A phenylalanine on a β-strand lies within the binding site of the target, a head-tail joining protein from Lactobacillaceae. The binder is a 64-residue miniprotein. All structures and mutation effects described here are computed predictions, not measurements.

Target sequence: MKNYSIARLNKVAEIGKTVNHRTGAGINISTFEPTGTLFYGSYNRTVTQTYQITGTDLEDTIAIVVRHTDALDDSMMIKLNSALYTIKSIAYDDDPNAFDIVTLKKTTKGA

Starting binder: QNFIFLFNPKSKYWKEDFEHGMRVLFRVVKGLKVDYDELYNQLIRQGFSKKKAKEAIDIVKSLQ

Backbone model:
């Protein structure tokens, strides 16, 4: 993403993975295991972008901006604002110094 | 304290990004205490050189 400033990455999230385990009663549970800290800013969708996602799988998603990093991939989860999110997509350039747009969907489980 | 940052230690912007990230953390986490030795060790494990890790510690000290 061009024309974005590091100063706008003014919020903190945790990035990590879920760890599944079985309790002594045989119940499967998932816990979030943080593996790192991610600094982010909000991405404000345009009115046109909002209309394009209405009625789609993306309607309930939010977008954030982060500094490009090879350590982030869409198999990871992000915890922000006391809620756990899955990564739906990462939009990035080949420029290793770019800012990326990450689309997140709030999970209803394992929070 | 988990100071593992998702930054590229090889990026020419690592210093600006690290300083900004630490400023954000000190603002967001009230009363944050930094163990310099633990932070240094975390940076080495992330692939920072000894020189860069020392510079990073100096940055944190300057923000306090």
């Amino acid at each position: 993403m061009k024309n974005y400033s590091i100063a706008r990455l003014n919020k903190v999230a945790e990035i990590g993975k879920t760890v599944n385990h079985r309790t002594g009663a045989g119940i499967n549970i998932s816990t979030f295991e943080p593996t790192g800290t991610l600094f982010y800013g909000s991405y404000n969708r345009t009115v046109t972008q909002t209309y394009q996602i209405t009625g789609t799988d993306l309607e309930d998603t939010i977008a954030i901006v982060v500094r490009h990093t090879d350590a982030l991939d869409d198999s990871m989860m992000i915890k922000l604002n006391s809620a756990l999110y899955t990564i739906k997509s990462i939009a990035y350039d080949d420029d290793p110094n770019a800012f990326d747009i990450v689309t997140l969907k709030k999970t209803t489980k394992g929070a | 304290q988990n100071f593992i940052f998702l930054f590229n230690p090889k990026s020419k912007y690592w210093k600006e990004d690290f300083e900004h990230g630490m400023r954000v953390l000190f603002r967001v986490v009230k009363g944050l205490k930094v163990d310099y030795d633990e932070l240094y060790n975390q940076l080495i494990r992330q692939g920072f050189s000894k020189k860069k890790a020392k510079e990073a510690i100096d940055i944190v000290k300057s923000l306090q």

That phenylalanine, Phe39, meets binder Phe5, Phe7, Val24 and Leu25. The binder's N-terminal loop forms backbone hydrogen bonds with target Thr37, while its first helix reaches target Ile6, Leu9, Asn10 and Arg67. Each mutant is made from and compared with the incumbent, the best design so far.

## Mutant 1: Y13Q, V24T

Y13Q with V24T greatly reduces predicted binding. In the incumbent, the binder's loop residue Tyr13 rests against target Asn97, and Val24 in the first helix lies on target Asn10 and Phe39. The mutant cannot be placed reliably. Losing the tyrosine ring or putting a hydroxyl beside Phe39 could each weaken packing.

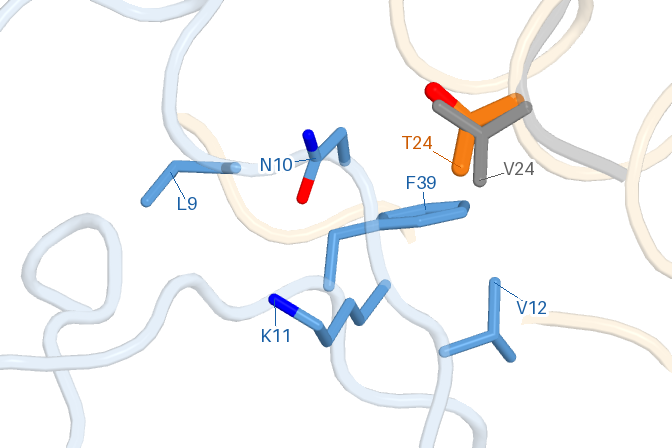
V24T near target Asn10, Val12 and Phe39, with the old side chain gray, the new one orange and target residues blue. Only one of the repeated predictions is pictured each time, with dashes for its possible hydrogen bonds; the description keeps to bonds found in a majority of the models.

## Mutant 2: K12R, D17A

The predicted effect of K12R and D17A is strongly negative. Binder Lys12, in the loop, has no stable target contact, whereas the helical Asp17 forms a salt bridge with target Arg67. Alanine cannot supply that charge, making D17A the likelier cause, although no dependable complex is available to check this.

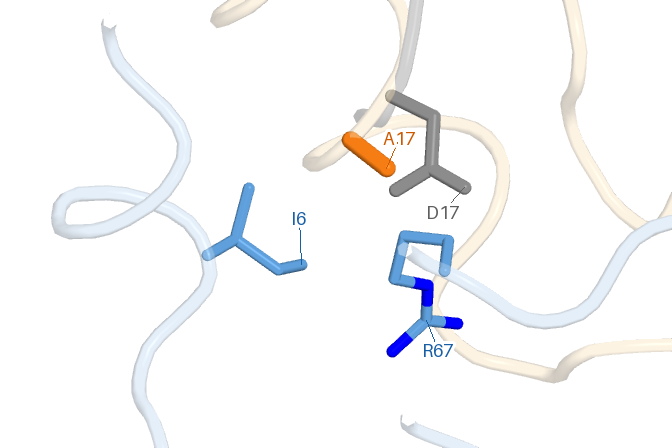
D17A beside target Ile6 and Arg67.

## Mutant 3: I4N, L32F

I4N and L32F leave predicted binding essentially unchanged, and neither is kept. Binder Ile4 lies against target Gly36; asparagine instead hydrogen-bonds to the backbone of target Thr35. The main-chain bond to target Thr37 survives, which may explain the tolerance. Binder Leu6 gains contact with target Ala71, and loop position 32 stays off the interface.

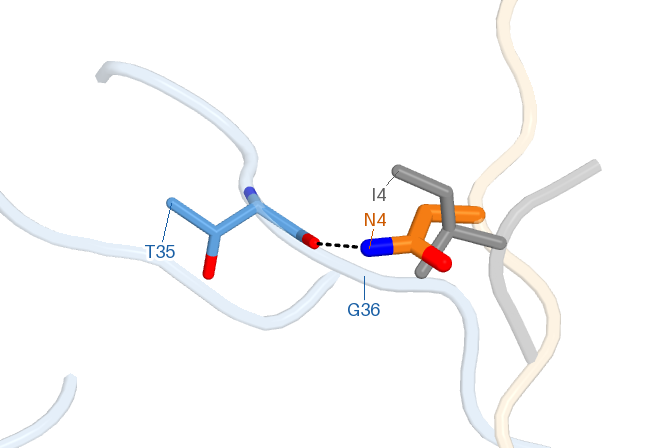
I4N beside target Thr35 and Gly36.

## Mutant 4: N2R, E16R

With N2R and E16R, the mutant underperforms in silico. Binder Asn2 only grazes target Thr35 to Thr37, while Glu16 in the first helix leans on target Ile6. The new binding mode is uncertain. Added positive charge may be unwelcome at a site containing target Arg67.

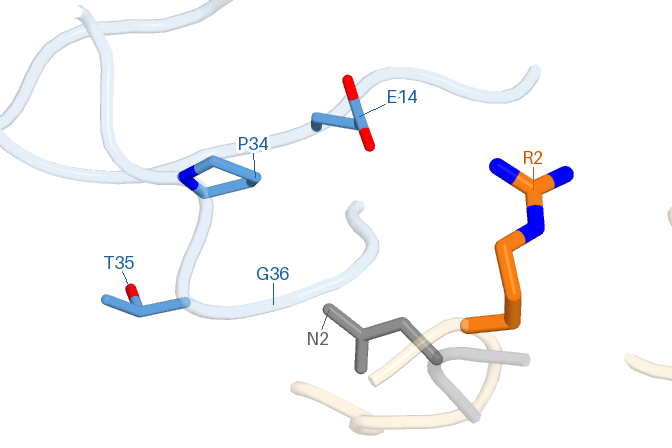
N2R near target Glu14, Pro34, Thr35 and Gly36.

## Mutant 5: D17R, L25Y

The D17R, L25Y mutant is far inferior by the score and has no reliable placement. Arginine replaces the acidic partner of target Arg67 with a like charge. Tyrosine adds bulk and a hydroxyl where binder Leu25 fits against target Val12 and Phe39. Repulsion and crowding are both plausible.

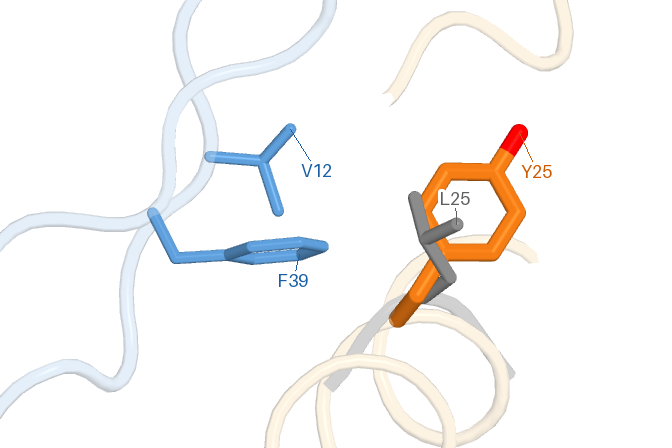
L25Y overlaid on the earlier design's pose, beside target Val12 and Phe39.

## Mutant 6: V28L, K30P

V28L and K30P improve predicted binding, and both are carried forward. At the end of the binder's first helix, Val28 scarcely reaches target Val12, but the longer leucine settles against it. Loop position 30 has no stable target contact before or after, though proline may stiffen the helix exit. The better hydrophobic fit is a likely contributor, but is not tested alone.

Elsewhere, binder Ile4 gains contact with target Thr35, and binder Leu6 with target Gly36 and Ala71. Binder Phe5 loses its packing against target Phe39, and binder Arg27 its hydrogen bond to target Asn10.

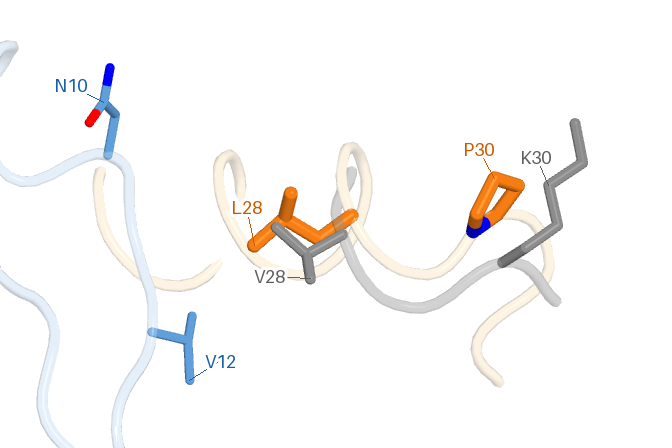
V28L and K30P with target Asn10 and Val12.

## Mutant 7: I4V, G21L

Combining I4V with G21L sharply reduces predicted binding and leaves the complex poorly defined. Valine shortens a binder side chain that lies on target Thr35 and Gly36. Binder Gly21, in the first helix, just brushes target Phe39, so a leucine there may leave too little room for the ring.

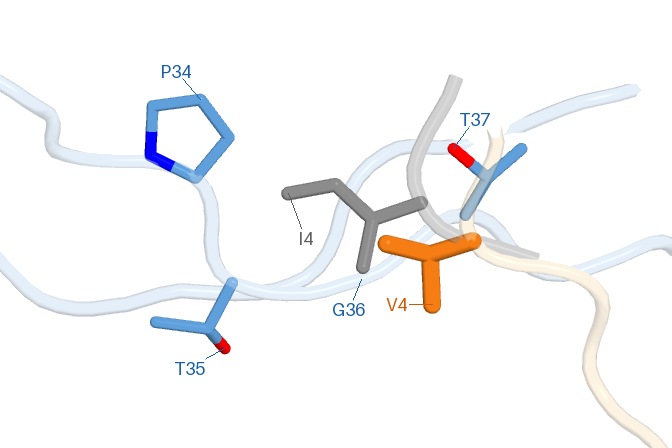
I4V overlaid on the earlier design's pose, along target Pro34 to Thr37.

## Mutant 8: I4Y, V24Y

I4Y and V24Y have a large negative predicted effect. Both replace compact, branched binder residues with long aromatic ones: Ile4 beside target Thr35 and Gly36, and Val24 against target Asn10 and Phe39. No trustworthy arrangement emerges, perhaps because a ring at either position holds the partners apart.

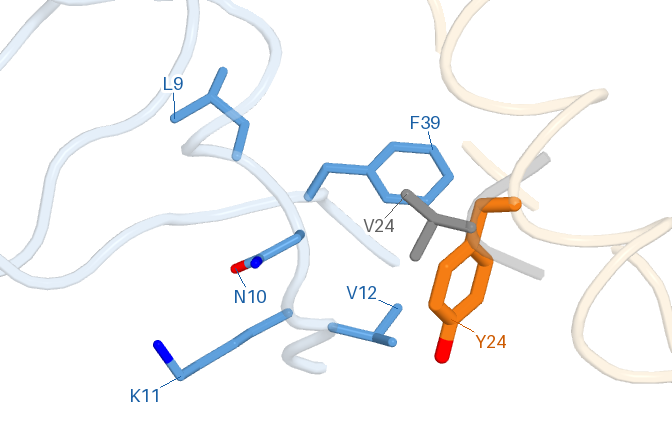
V24Y near target Asn10, Val12 and Phe39.

## Mutant 9: Y13L, D17H

The mutant carrying Y13L and D17H underperforms by a wide margin in silico. In the incumbent, binder Tyr13 contacts target Arg67 and Asn97, while binder Asp17 touches target Ile6 and pairs with Arg67. The new contacts are uncertain, but a mostly neutral histidine is unlikely to replace the salt bridge, and leucine lacks tyrosine's flat face.

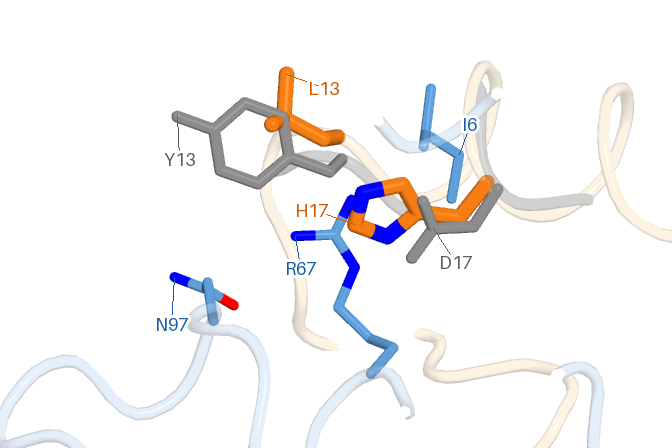
D17H and Y13L overlaid on the earlier design's pose, with target Ile6, Arg67 and Asn97.

## Mutant 10: I4V, H20N

I4V with H20N greatly improves predicted binding, giving a new incumbent. In the binder's first helix, His20 hydrogen-bonds to the backbone of target Ile6 and Leu9 and presses against both, as well as Ala7. Asparagine keeps the hydrogen bonds but packs only against Ile6; its smaller amide may fit this stretch of backbone more easily.

Binder Val4 gives up packing against target Thr35 and Gly36 but retains its main-chain pairing with Thr37. Binder Leu6 regains its own backbone bond to Thr37, and binder Phe5 again meets target Thr37 and Phe39. Because I4V also occurs in mutant 7, the contrast points to G21L as the liability there, without establishing which mutation drives the gain here.

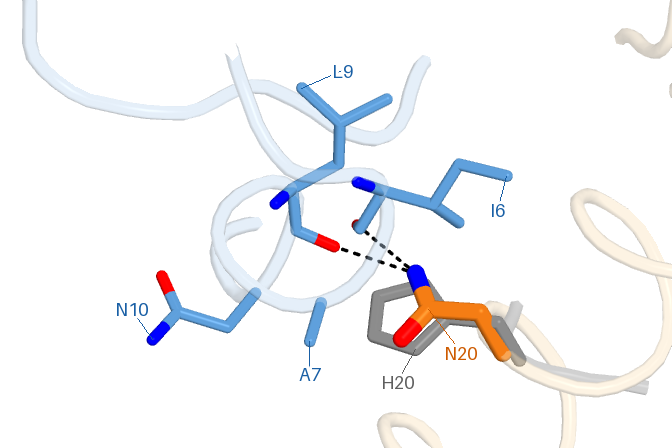
H20N beside target Ile6, Ala7, Leu9 and Asn10.

## Mutant 11: K33R, E38I

K33R and E38I reduce predicted binding. Neither binder position, 33 in a loop or 38 in the second helix, holds a steady target contact before or after mutation. The contacts do not explain this result.

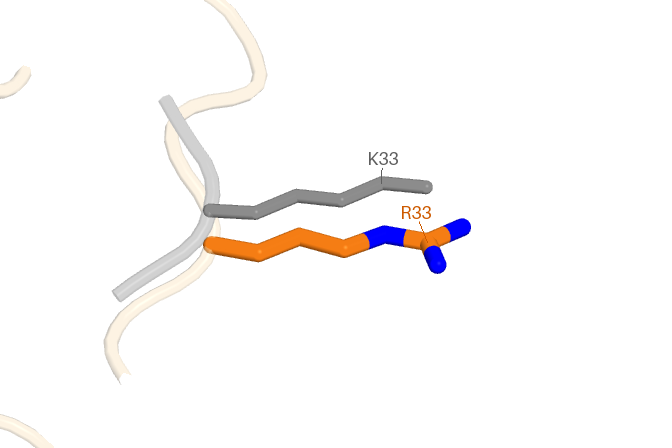
K33R, with no target residue near enough to be drawn.

## Mutant 12: F3P, V29F

For F3P with V29F, the predicted effect is negative. Binder Phe3 lightly touches target Glu14 and Thr37, and proline grazes only Thr37. Loop position 29 does not engage the target with either residue. Proline may distort the neighboring binder backbone that pairs with the target strand.

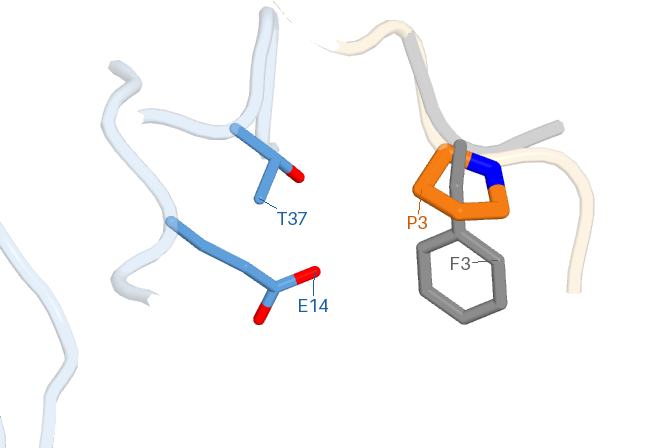
F3P near target Glu14 and Thr37.

## Mutant 13: V29F, L32Y

V29F with L32Y outperforms the incumbent in silico and replaces it. Neither loop position makes lasting target contact, before or after. However, binder Met22 now meets target Phe39 in place of binder Leu25, suggesting an indirect adjustment of the first helix. The result also makes F3P the more likely liability in mutant 12.

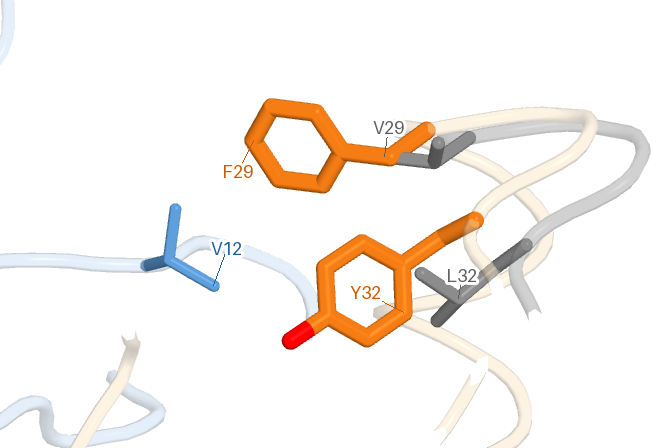
V29F and L32Y with target Val12.

## Mutant 14: F7A, N8M

After F7A and N8M, predicted binding is severely reduced. In the incumbent's loop, Phe7 lies against target Phe39, and Asn8 hydrogen-bonds to the backbone of target His68 and Pro96. Alanine removes the ring and methionine the amide. Either loss could explain why the mutant finds no convincing position.

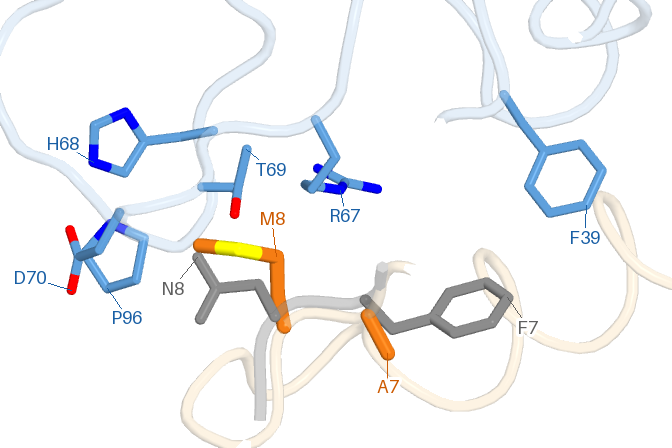
N8M and F7A overlaid on the earlier design's pose, near target Phe39, His68 and Pro96.

## Mutant 15: F5A, N20I

F5A and N20I yield a mutant that is much inferior by the score. Binder Phe5 covers target Thr37 and Phe39, which alanine is probably too small to do. Isoleucine's side chain cannot reproduce the hydrogen bonds from binder Asn20 to target Ile6 and Leu9. The modelled complex is unreliable, and both mutations may contribute.

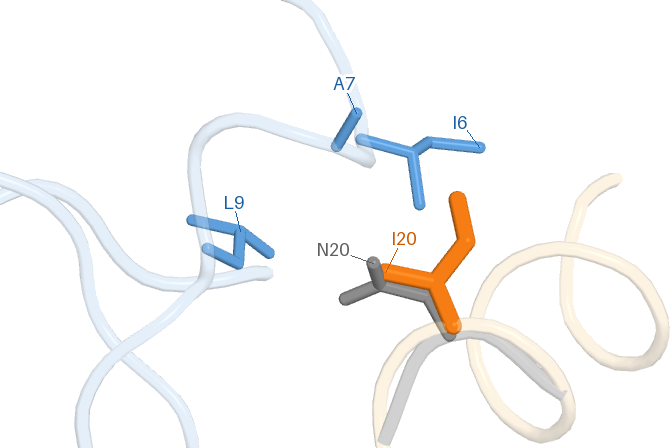
N20I overlaid on the earlier design's pose, beside target Ile6, Ala7 and Leu9.

## Mutant 16: M22A, F29I

M22A paired with F29I reduces predicted binding. Shortening binder Met22 removes its contact with target Phe39, while position 29 remains off the interface. Binder Asn8 gains packing against target His68, apparently too little to compensate. Thinner coverage of Phe39 is a plausible cause, although F29I may act indirectly.

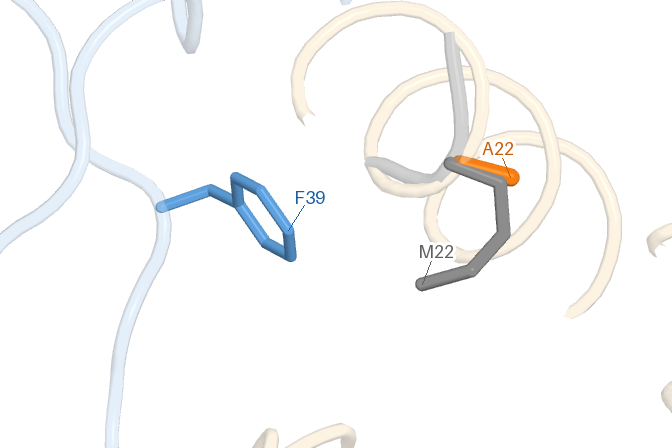
M22A beside target Phe39.

## The final design

The best design overall is mutant 13, whose predicted binding is greatly improved over the start and whose interface is modelled with confidence. It carries I4V, H20N, V28L, V29F, K30P and L32Y.

Final binder: QNFVFLFNPKSKYWKEDFENGMRVLFRLFPGYKVDYDELYNQLIRQGFSKKKAKEAIDIVKSLQ

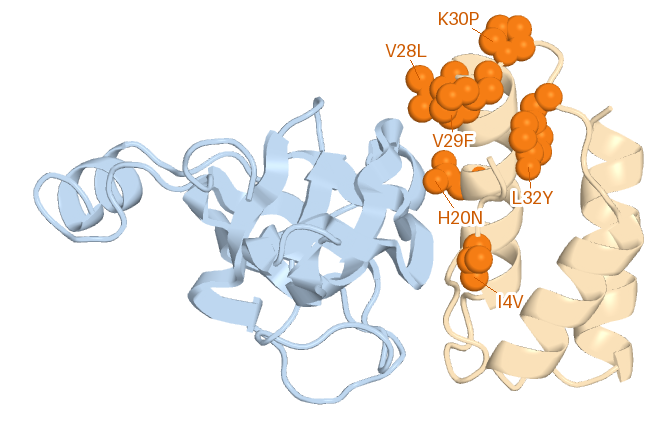
The whole final complex, with the target pale blue, the binder pale orange and side chains that differ from the start as orange spheres.

## What the target wants

The predictions favor a hydrophobic cluster around target Phe39, supplied by aromatic binder residues at 5 and 7 together with Met22 and Val24, and extended to target Val12 by binder Leu28. Binder positions 4 and 6 pair with target Thr37 through the backbone, and position 4 accommodates isoleucine, valine or asparagine.

The favored polar residues on the binder are an aspartate at 17 facing target Arg67, with Tyr13 alongside, and asparagines at 20 and 8 that bond to the target backbone, at Ile6 and Leu9 and at His68 and Pro96 respectively.

Since the mutations come in pairs, individual preferences remain inferences. Within that limit, the predictions argue against removing the binder's negative charge at 17, trimming its side chains around target Phe39, or making positions 8 and 20 nonpolar. They also disfavor proline at 3, bulk at 21, and a polar or large residue at 24.